# Side-chain replacements in a nanobody against a plant prolyl isomerase

The target is a peptidyl-prolyl cis-trans isomerase from a flowering plant (Mesangiospermae), possibly one domain of a larger protein. The site consists mostly of loops, together with several strand residues and a helical leucine.

Target sequence: MWASAEGGAPEVTLETSMGSFTVELYYKHAPRTCRNFIELSRRGYYDNVKFHRIIKDFIVQGGDPTGTGRGGESIYGAKFEDEIKRELKHTGAGILSMANAGPNTNGSQFFITLAPCPSLDGKHTIFGRVCRGMEIIKRLGSVQTDNNDRPIHDVKILRTSVKD

Starting binder, a 116-residue nanobody: QLQLVESGGGLVQAGGSMRLSCAASGSIRDYTMGWHRQAPGKQRELVAAIYETSTDYDDSVKGRFTISRDNTKNTVYLQMNSLKVEDTAVYYCARYRSYLKPADYWGQGTQVTVSS

Predicted structure:
């Protein structure tokens, strides 16, 4: 079981083209997923990465350096297993969870909920929550998108910083 | 354009077994494949999914249904055991790029009818 040197949950701040928000990570519930996210953040893997899919009242999705929705690699060199816990559910806005293409297909892509999303429970690893800057998430969720849910004007992560 | 063709459906008595097949016209190797079903008057629901050897099942079919695949034949199977009347539905094969998106290809479906 892991905690920072100060005993608190690890945090990552994402500075975006629309403002900054901070997520706190559920390292005890999803240690491999959190390690992946922390390390990718430290490496600058998410720098200049678009939020390539935004669905009003549902999710803000990003973390694919190709911007296509089909890319993104984990630090493990392969897709990795889900870390799903029964006590964690997509019960409201601001939940940080892994995007995937099916069971045990985690890479680098993640999403943040804009509303309760119970249909996603049991299918996606929940590994954190927005702890500061929820207004930025709401702003991201309100951008104009095309028929494929892609923002008309790019919105992106500019840089990330880790506080653990 | 990928085509998915289901087969193996039909009429079966409750408690019986049936195996569905889904033949793809192209490679399924690096994709998640799923089986959905739609009962009369209900929404289509995911029943089982498989990526490589990793599987996931709806709670209503766990222990009774088994999804498998043969990448050399580009075919996905659904073995259905201990069938119940509630399993009556049209069963659809689907291919996914993402669980957060609708499937990008669907088959035409095959009817499974479970009689009491």
């Amino acid at each position: 079981m892991w905690a920072s040197a100060e005993g608190g949950a690890p945090e990552v701040t994402l500075e975006t083209s629309m403002g900054s928000f901070t997520v706190e990570l559920y390292y005890k519930h999803a240690p491999r997923t959190c390690r992946n996210f922390i390390e990718l953040s430290r490496r600058g893997y998410y720098d200049n990465v678009k939020f390539h899919r935004i669905i009003k009242d549902f999710i803000v999705q990003g973390g694919d350096p190709t911007g296509t929705g089909r890319g993104g690699e984990s630090i493990y060199g392969a897709k990795f297993e889900d870390e799903i816990k029964r006590e964690l559910k997509h019960t409201g806005a601001g939940i940080l969870s892994m995007a995937n293409a099916g069971p045990n297909t985690n890479g680098s892509q993640f999403f943040i909920t804009l509303a309760p999303c119970p249909s996603l429970d049991g299918k996606h690893t929940i590994f954190g929550r927005v702890c500061r800057g929820m207004e930025i998430i709401k702003r991201l969720g309100s951008v104009q998108t095309d028929n494929n849910d892609r923002p008309i004007h790019d919105v992106k992560i500019l840089r990330t910083s880790v506080k653990d | 354009q990928l085509q998915l063709v289901e087969s193996g459906g039909g009429l079966v008595q409750a408690g019986g077994s049936m195996r569905l097949s889904c033949a793809a016209s192209g490679s399924i190797r690096d994709y998640t494949m799923g089986w959905h079903r739609q009962a009369p008057g209900k929404q289509r629901e995911l029943v089982a999914a498989i990526y490589e050897t990793s599987t996931d099942y709806d709670d209503s079919v766990k222990g009774r249904f088994t999804i498998s695949r043969d990448n050399t034949k580009n075919t996905v199977y659904l073995q259905m055991n201990s069938l119940k009347v509630e399993d009556t539905a049209v069963y659809y094969c689907a291919r996914y790029r993402s669980y957060l998106k609708p499937a990008d290809y669907w088959g035409q479906g095959t009817q499974v009818t479970v009689s009491s």

Numbering is sequential along each chain and follows no antibody scheme. All structures are models, and the effects on binding are computed from them rather than measured.

At the start, all three binder CDRs meet the target's N100–T105 loop, and CDR3 also reaches a largely hydrophobic pocket formed by target I59, A99, F111, L120 and H124. Each step modifies the incumbent, the best design so far.

## Step 1: T55A and Y99L

Binder T55 in CDR2 grazes target P103. Binder Y99 in CDR3 lies against target N100, G102, P103 and K123, with a backbone-to-backbone hydrogen bond to N100. The complex bearing T55A and Y99L is likely looser than with the incumbent. No reliable pose emerges. Leucine may cover the loop less well than an aromatic ring, though either replacement could be responsible.

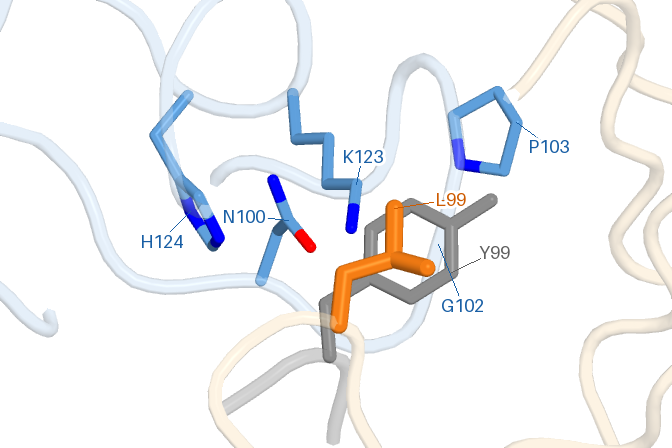
Y99L is shown with the old side chain gray, the new one orange, and target N100, G102, P103, K123 and H124 blue. In every panel, a dashed line is a polar contact in that particular model; some don't hold up in repeat predictions, and the text doesn't count them.

## Step 2: D56V and S98V

Binder D56 rests on target P103, and binder S98 hydrogen-bonds to the backbone of target N100. The predicted binding verdict for valine at both positions: worsened. The variant cannot be placed with confidence. Valine lacks serine's hydroxyl, a plausible cost that cannot be separated from that of D56V.

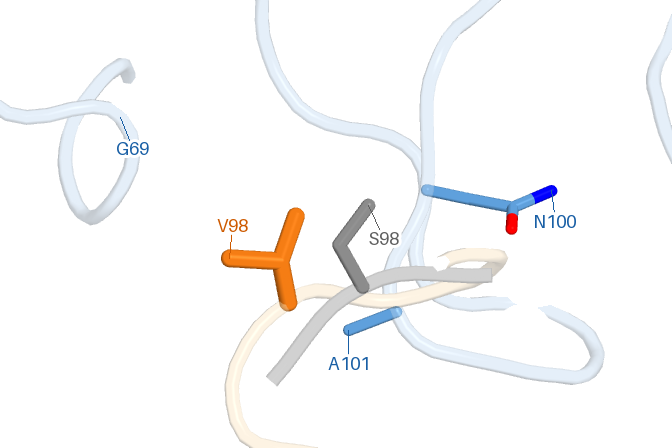
S98V is overlaid on the earlier pose beside target G69, N100 and A101.

## Step 3: Y51R

Binder Y51 in CDR2 sits against target K79 and T105. Placed in the incumbent, Y51R is predicted to shift binding unfavorably. The arginine's contacts are uncertain, but trading an aromatic ring for a positive charge near K79 may both cost packing and add repulsion.

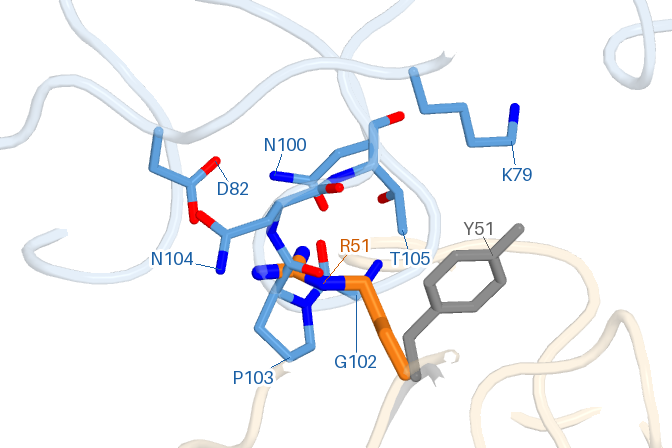
Y51R is overlaid on the earlier pose near target K79, D82, P103 and T105.

## Step 4: Y99L and L100T

Binder Y99 covers the target loop, while binder L100 fills the hydrophobic pocket and hydrogen-bonds through its backbone to target R53. With Y99L and L100T, the complex is likely looser than with the incumbent. Its geometry is unresolved. The smaller, polar threonine probably suits the pocket poorly, although Y99L may contribute.

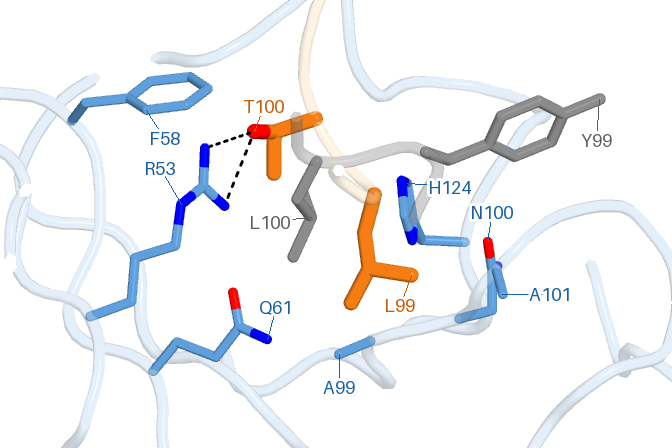
L100T and Y99L appear with target R53, F58, Q61, A99 and H124.

## Step 5: K101G

Binder K101 in CDR3 leans on target R53, although both are positively charged. The computed binding verdict for K101G: worsened. No dependable pose results. Lost packing or glycine's added flexibility may outweigh any relief from repulsion.

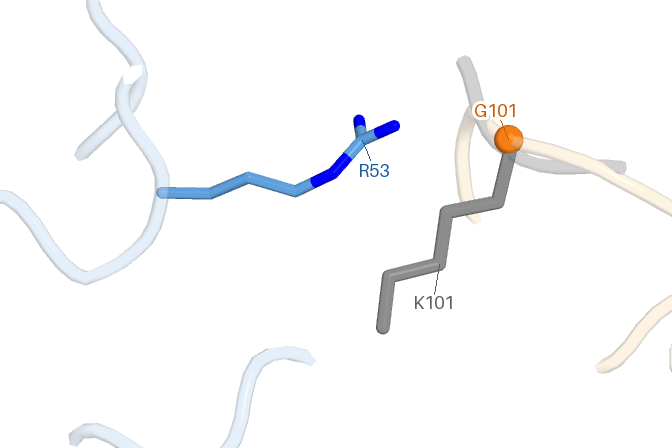
K101G is overlaid on the earlier pose next to target R53.

## Step 6: R97E

Binder R97 in CDR3 presses against target R70, another pairing of positive charges. R97E is predicted to shift binding favorably, and the variant becomes the incumbent. The glutamate has no persistent target contact, so the gain more plausibly comes from removing repulsion than from forming a salt bridge.

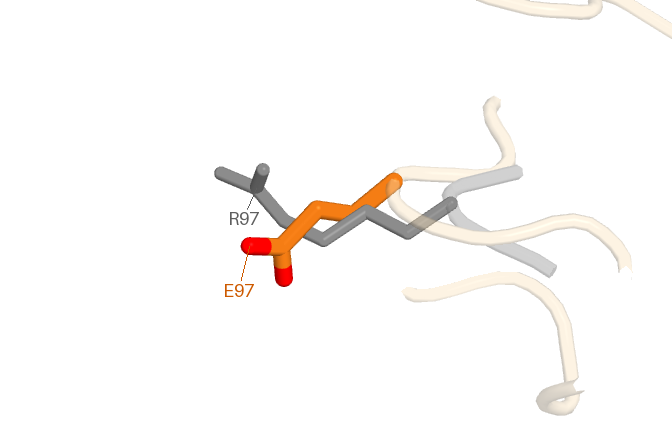
R97E is shown with the old binder overlaid on the new pose and no target residue near enough to draw.

## Step 7: K101G

In the new incumbent, binder K101 remains near target R53 and forms a salt bridge with target D149. The complex bearing K101G is likely far looser than with this incumbent. The model offers no trustworthy pose. Glycine is disfavored in both backgrounds, and loss of the salt bridge may add to the penalty here.

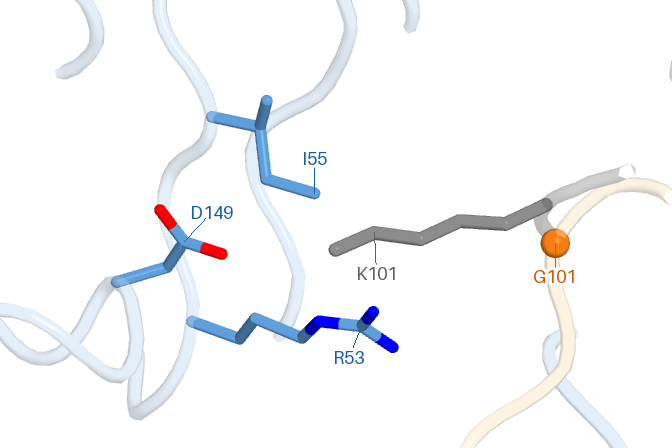
K101G is overlaid on the earlier pose with target R53, I55 and D149.

## Step 8: T32M and Y51D

Binder T32 in CDR1 hydrogen-bonds to the backbone of target A101, and binder Y51 now contacts target A101, G102 and T105. The predicted binding verdict for T32M with Y51D: greatly worsened. New contacts cannot be assigned. Methionine lacks the hydroxyl and aspartate lacks the ring, so either could loosen the hold on the loop.

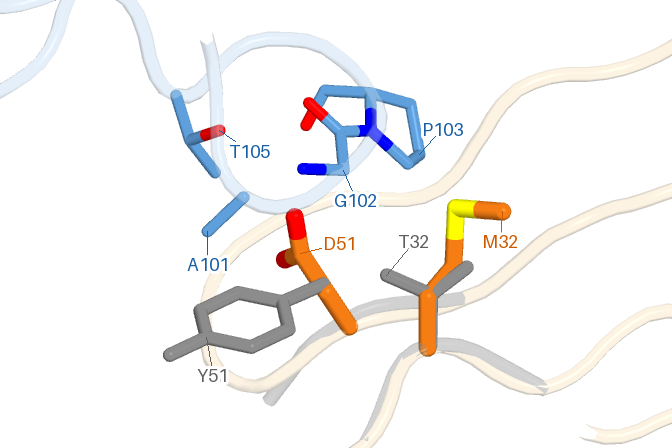
Y51D and T32M are overlaid on the earlier pose along target A101, G102, P103 and T105.

## Step 9: Y99E

Binder Y99 lies over target G102, P103 and K123, with a backbone hydrogen bond to K123. Y99E is expected to shift binding very unfavorably. The variant finds no convincing pose despite the opposite charge available on K123, which suggests that this position needs a broad packing surface more than a charge partner.

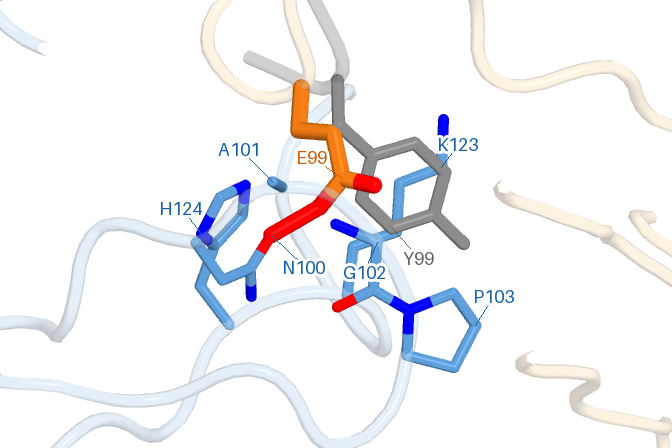
Y99E appears among target N100, G102, P103 and K123.

## Step 10: A49Y and S98Y

Binder A49 touches target P103, and binder S98 now hydrogen-bonds to target R53. With tyrosine at both positions, the complex is likely much looser than with the incumbent. Its arrangement is uncertain. Large rings in place of small side chains may crowd the interface at either site.

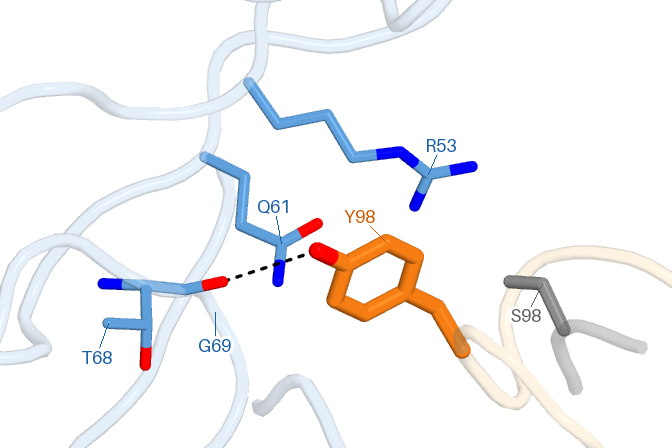
S98Y appears with target R53, Q61, T68 and G69.

## Step 11: T55Y and A103P

Binder T55 hydrogen-bonds through its backbone to target N104, while binder A103 in CDR3 has no lasting target contact. The computed binding verdict for T55Y with A103P: improved. Both replacements are carried forward. Binder Y55 keeps the backbone bond and the new proline gains no steady partner, so the contacts do not explain the result. Proline might stiffen CDR3, but neither replacement is tested alone.

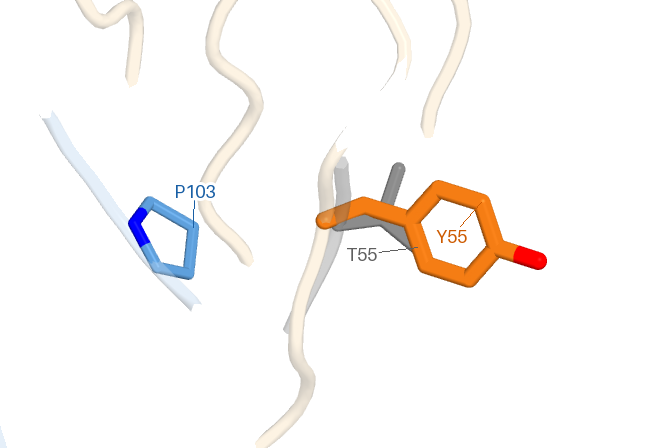
T55Y is shown beside target P103.

## Step 12: S98R

Binder S98 still hydrogen-bonds to target R53. Placed in the incumbent, S98R is predicted to cause a large unfavorable shift in binding. No pose is well supported. Arginine probably brings too much bulk, as well as a repelling charge, to the neighborhood of R53.

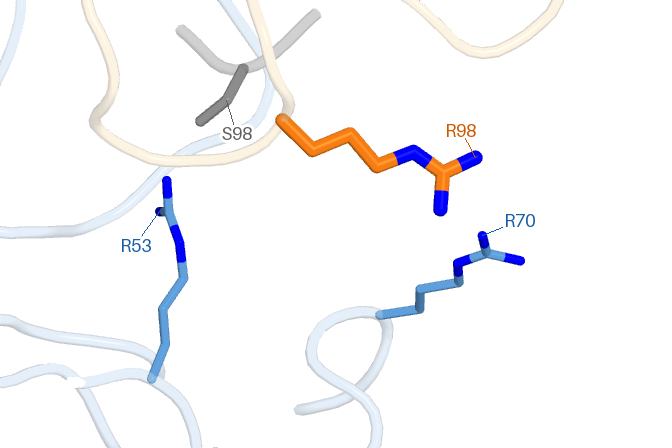
S98R is shown with target R53 and R70.

## Step 13: T32Y and L100H

Binder T32 bonds to the backbone of target A101, and binder L100 nestles against target F111, L120 and H124. The complex bearing T32Y and L100H is likely far looser than with the incumbent. Neither new side chain can be located reliably. Tyrosine may be too large beside the loop, histidine too polar for the pocket, or both.

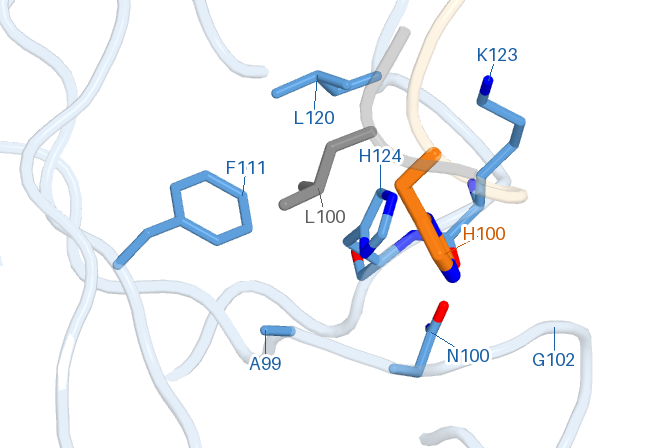
L100H is overlaid on the earlier pose among target A99, F111, L120 and H124.

## Step 14: A49V and Y96E

Binder A49 rests on target P103, while binder Y96 in CDR3 only brushes target K123. The predicted binding verdict for A49V with Y96E: sharply worsened. The interface is left undefined. Branched valine could crowd the target proline, or a glutamate next to binder E97 could disturb CDR3.

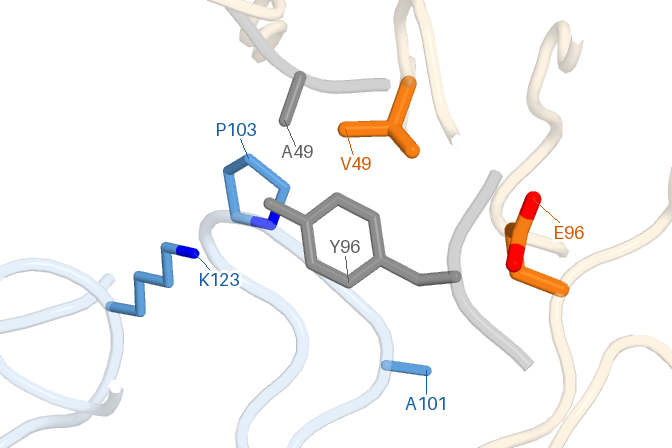
A49V and Y96E appear with target A101, P103 and K123.

## Step 15: Y55S and Y99R

Binder Y55 makes a backbone hydrogen bond to target N104, and binder Y99 covers target G102, P103 and K123. Together, Y55S and Y99R are expected to shift binding very unfavorably. No credible pose is found. Serine could in principle keep a backbone bond, whereas arginine removes the ring and puts a like charge near K123. Y99R is thus the likelier cause, though it is not isolated.

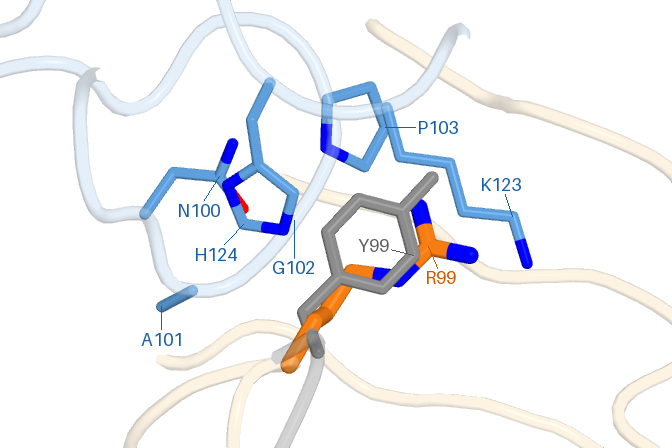
Y99R appears among target N100, G102, P103 and K123.

## Step 16: S54I

Binder S54 in CDR2 makes only glancing contact with target P103, N104 and T105. The complex bearing S54I is likely looser than with the incumbent. Isoleucine does settle against N104 and T105, but these polar residues may be better matched by a small side chain able to hydrogen-bond.

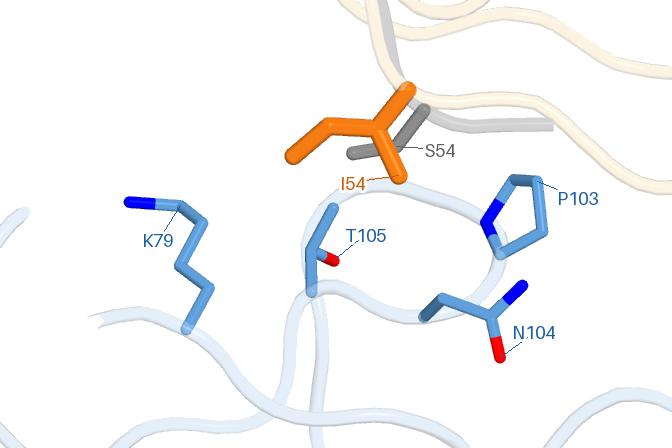
S54I is shown with target K79, P103, N104 and T105.

## Step 17: T32V and A49M

Binder T32 hydrogen-bonds to the backbone of target A101, and binder A49 abuts target P103. The computed binding verdict for T32V with A49M: greatly worsened. The binder's placement is unreliable. Valine keeps threonine's shape but loses its hydroxyl, while methionine needs more room than alanine, and either change could explain the loss.

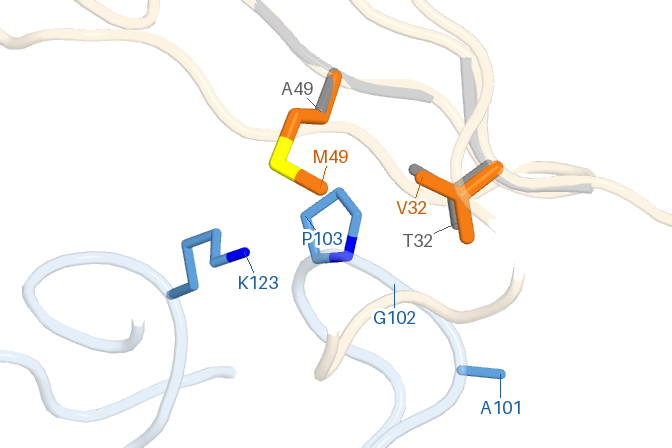
T32V and A49M are overlaid on the earlier pose near target A101, G102, P103 and K123.

## Step 18: Y96I

Binder Y96 lies at the margin of contact with target K123. Y96I is predicted to shift binding favorably and is kept. The isoleucine only grazes target A101, but contacts change elsewhere. Binder Y51 and S54 gain packing against target P103, and S54 hydrogen-bonds to target N104. Meanwhile, binder A49 leaves target P103, binder Y51 leaves target A101, and binder S98 loses its bond to target R53. The benefit may therefore be indirect, arising from how the binder sits on the loop.

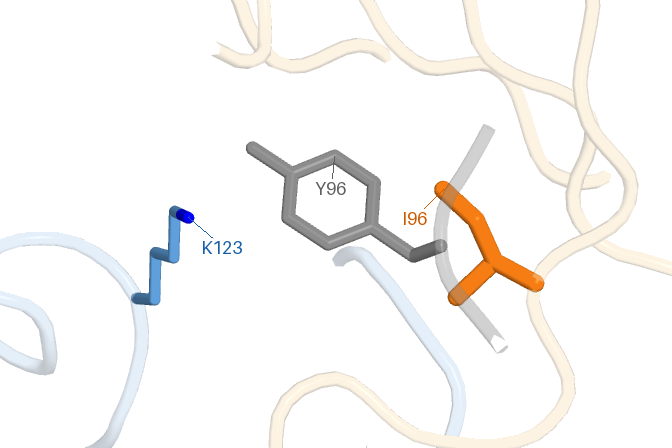
Y96I is shown beside target K123.

## The design bearing T55Y, Y96I, R97E and A103P

The best design of the series is the incumbent after step 18. It is predicted to bind far better than the start, and its interface is modelled with confidence.

Final sequence: QLQLVESGGGLVQAGGSMRLSCAASGSIRDYTMGWHRQAPGKQRELVAAIYETSYDYDDSVKGRFTISRDNTKNTVYLQMNSLKVEDTAVYYCARIESYLKPPDYWGQGTQVTVSS

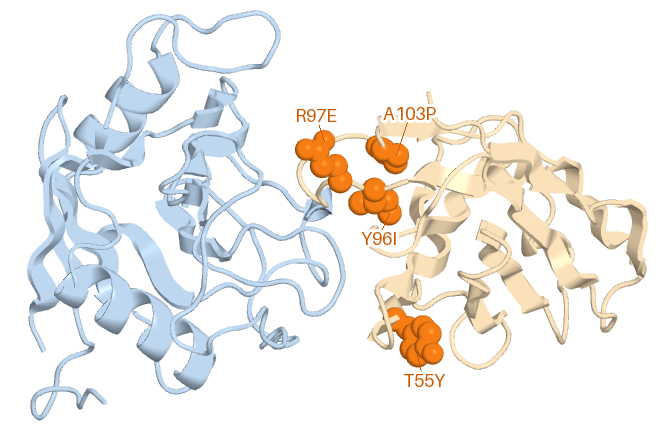
The whole final complex is shown with the target pale blue, the binder pale orange, and side chains that differ from the start as orange spheres.

## What the target wants from a binder

The predictions favor a binder that fills the hydrophobic pocket and clasps the N100–T105 loop. Binder L100 supplies an aliphatic side chain to target I59, A99, F111, L120 and H124. Binder Y99 lays an aromatic ring over the loop and target K123, while binder Y51 contacts target P103 and T105 and hydrogen-bonds to target K79. Single replacements argue against arginine at binder position 51 and glutamate at 99, whereas the case for L100 rests on its contacts and on paired replacements.

Around these anchors, the models prefer small hydroxyl-bearing residues. Binder T32 and S98 bond to the backbone of target A101 and N100, respectively, and binder S54 bonds to target N104. Every variant with a larger or nonpolar residue at these positions ranks lower, as does every variant enlarging binder A49, although positions 32 and 49 are never changed alone.

Charge is best judged position by position. The predictions favor glutamate over arginine at binder position 97 and disfavor arginine at 98, consistent with target R70 and R53 nearby. Yet they prefer lysine to glycine at binder position 101 despite R53, so removing a like charge need not help when the whole side chain goes with it.

Finally, the predictions favor isoleucine at binder position 96 and the pairing of tyrosine at 55 with proline at 103. These side chains make little direct contact, which suggests keeping the pocket and loop anchors intact and varying the positions around them.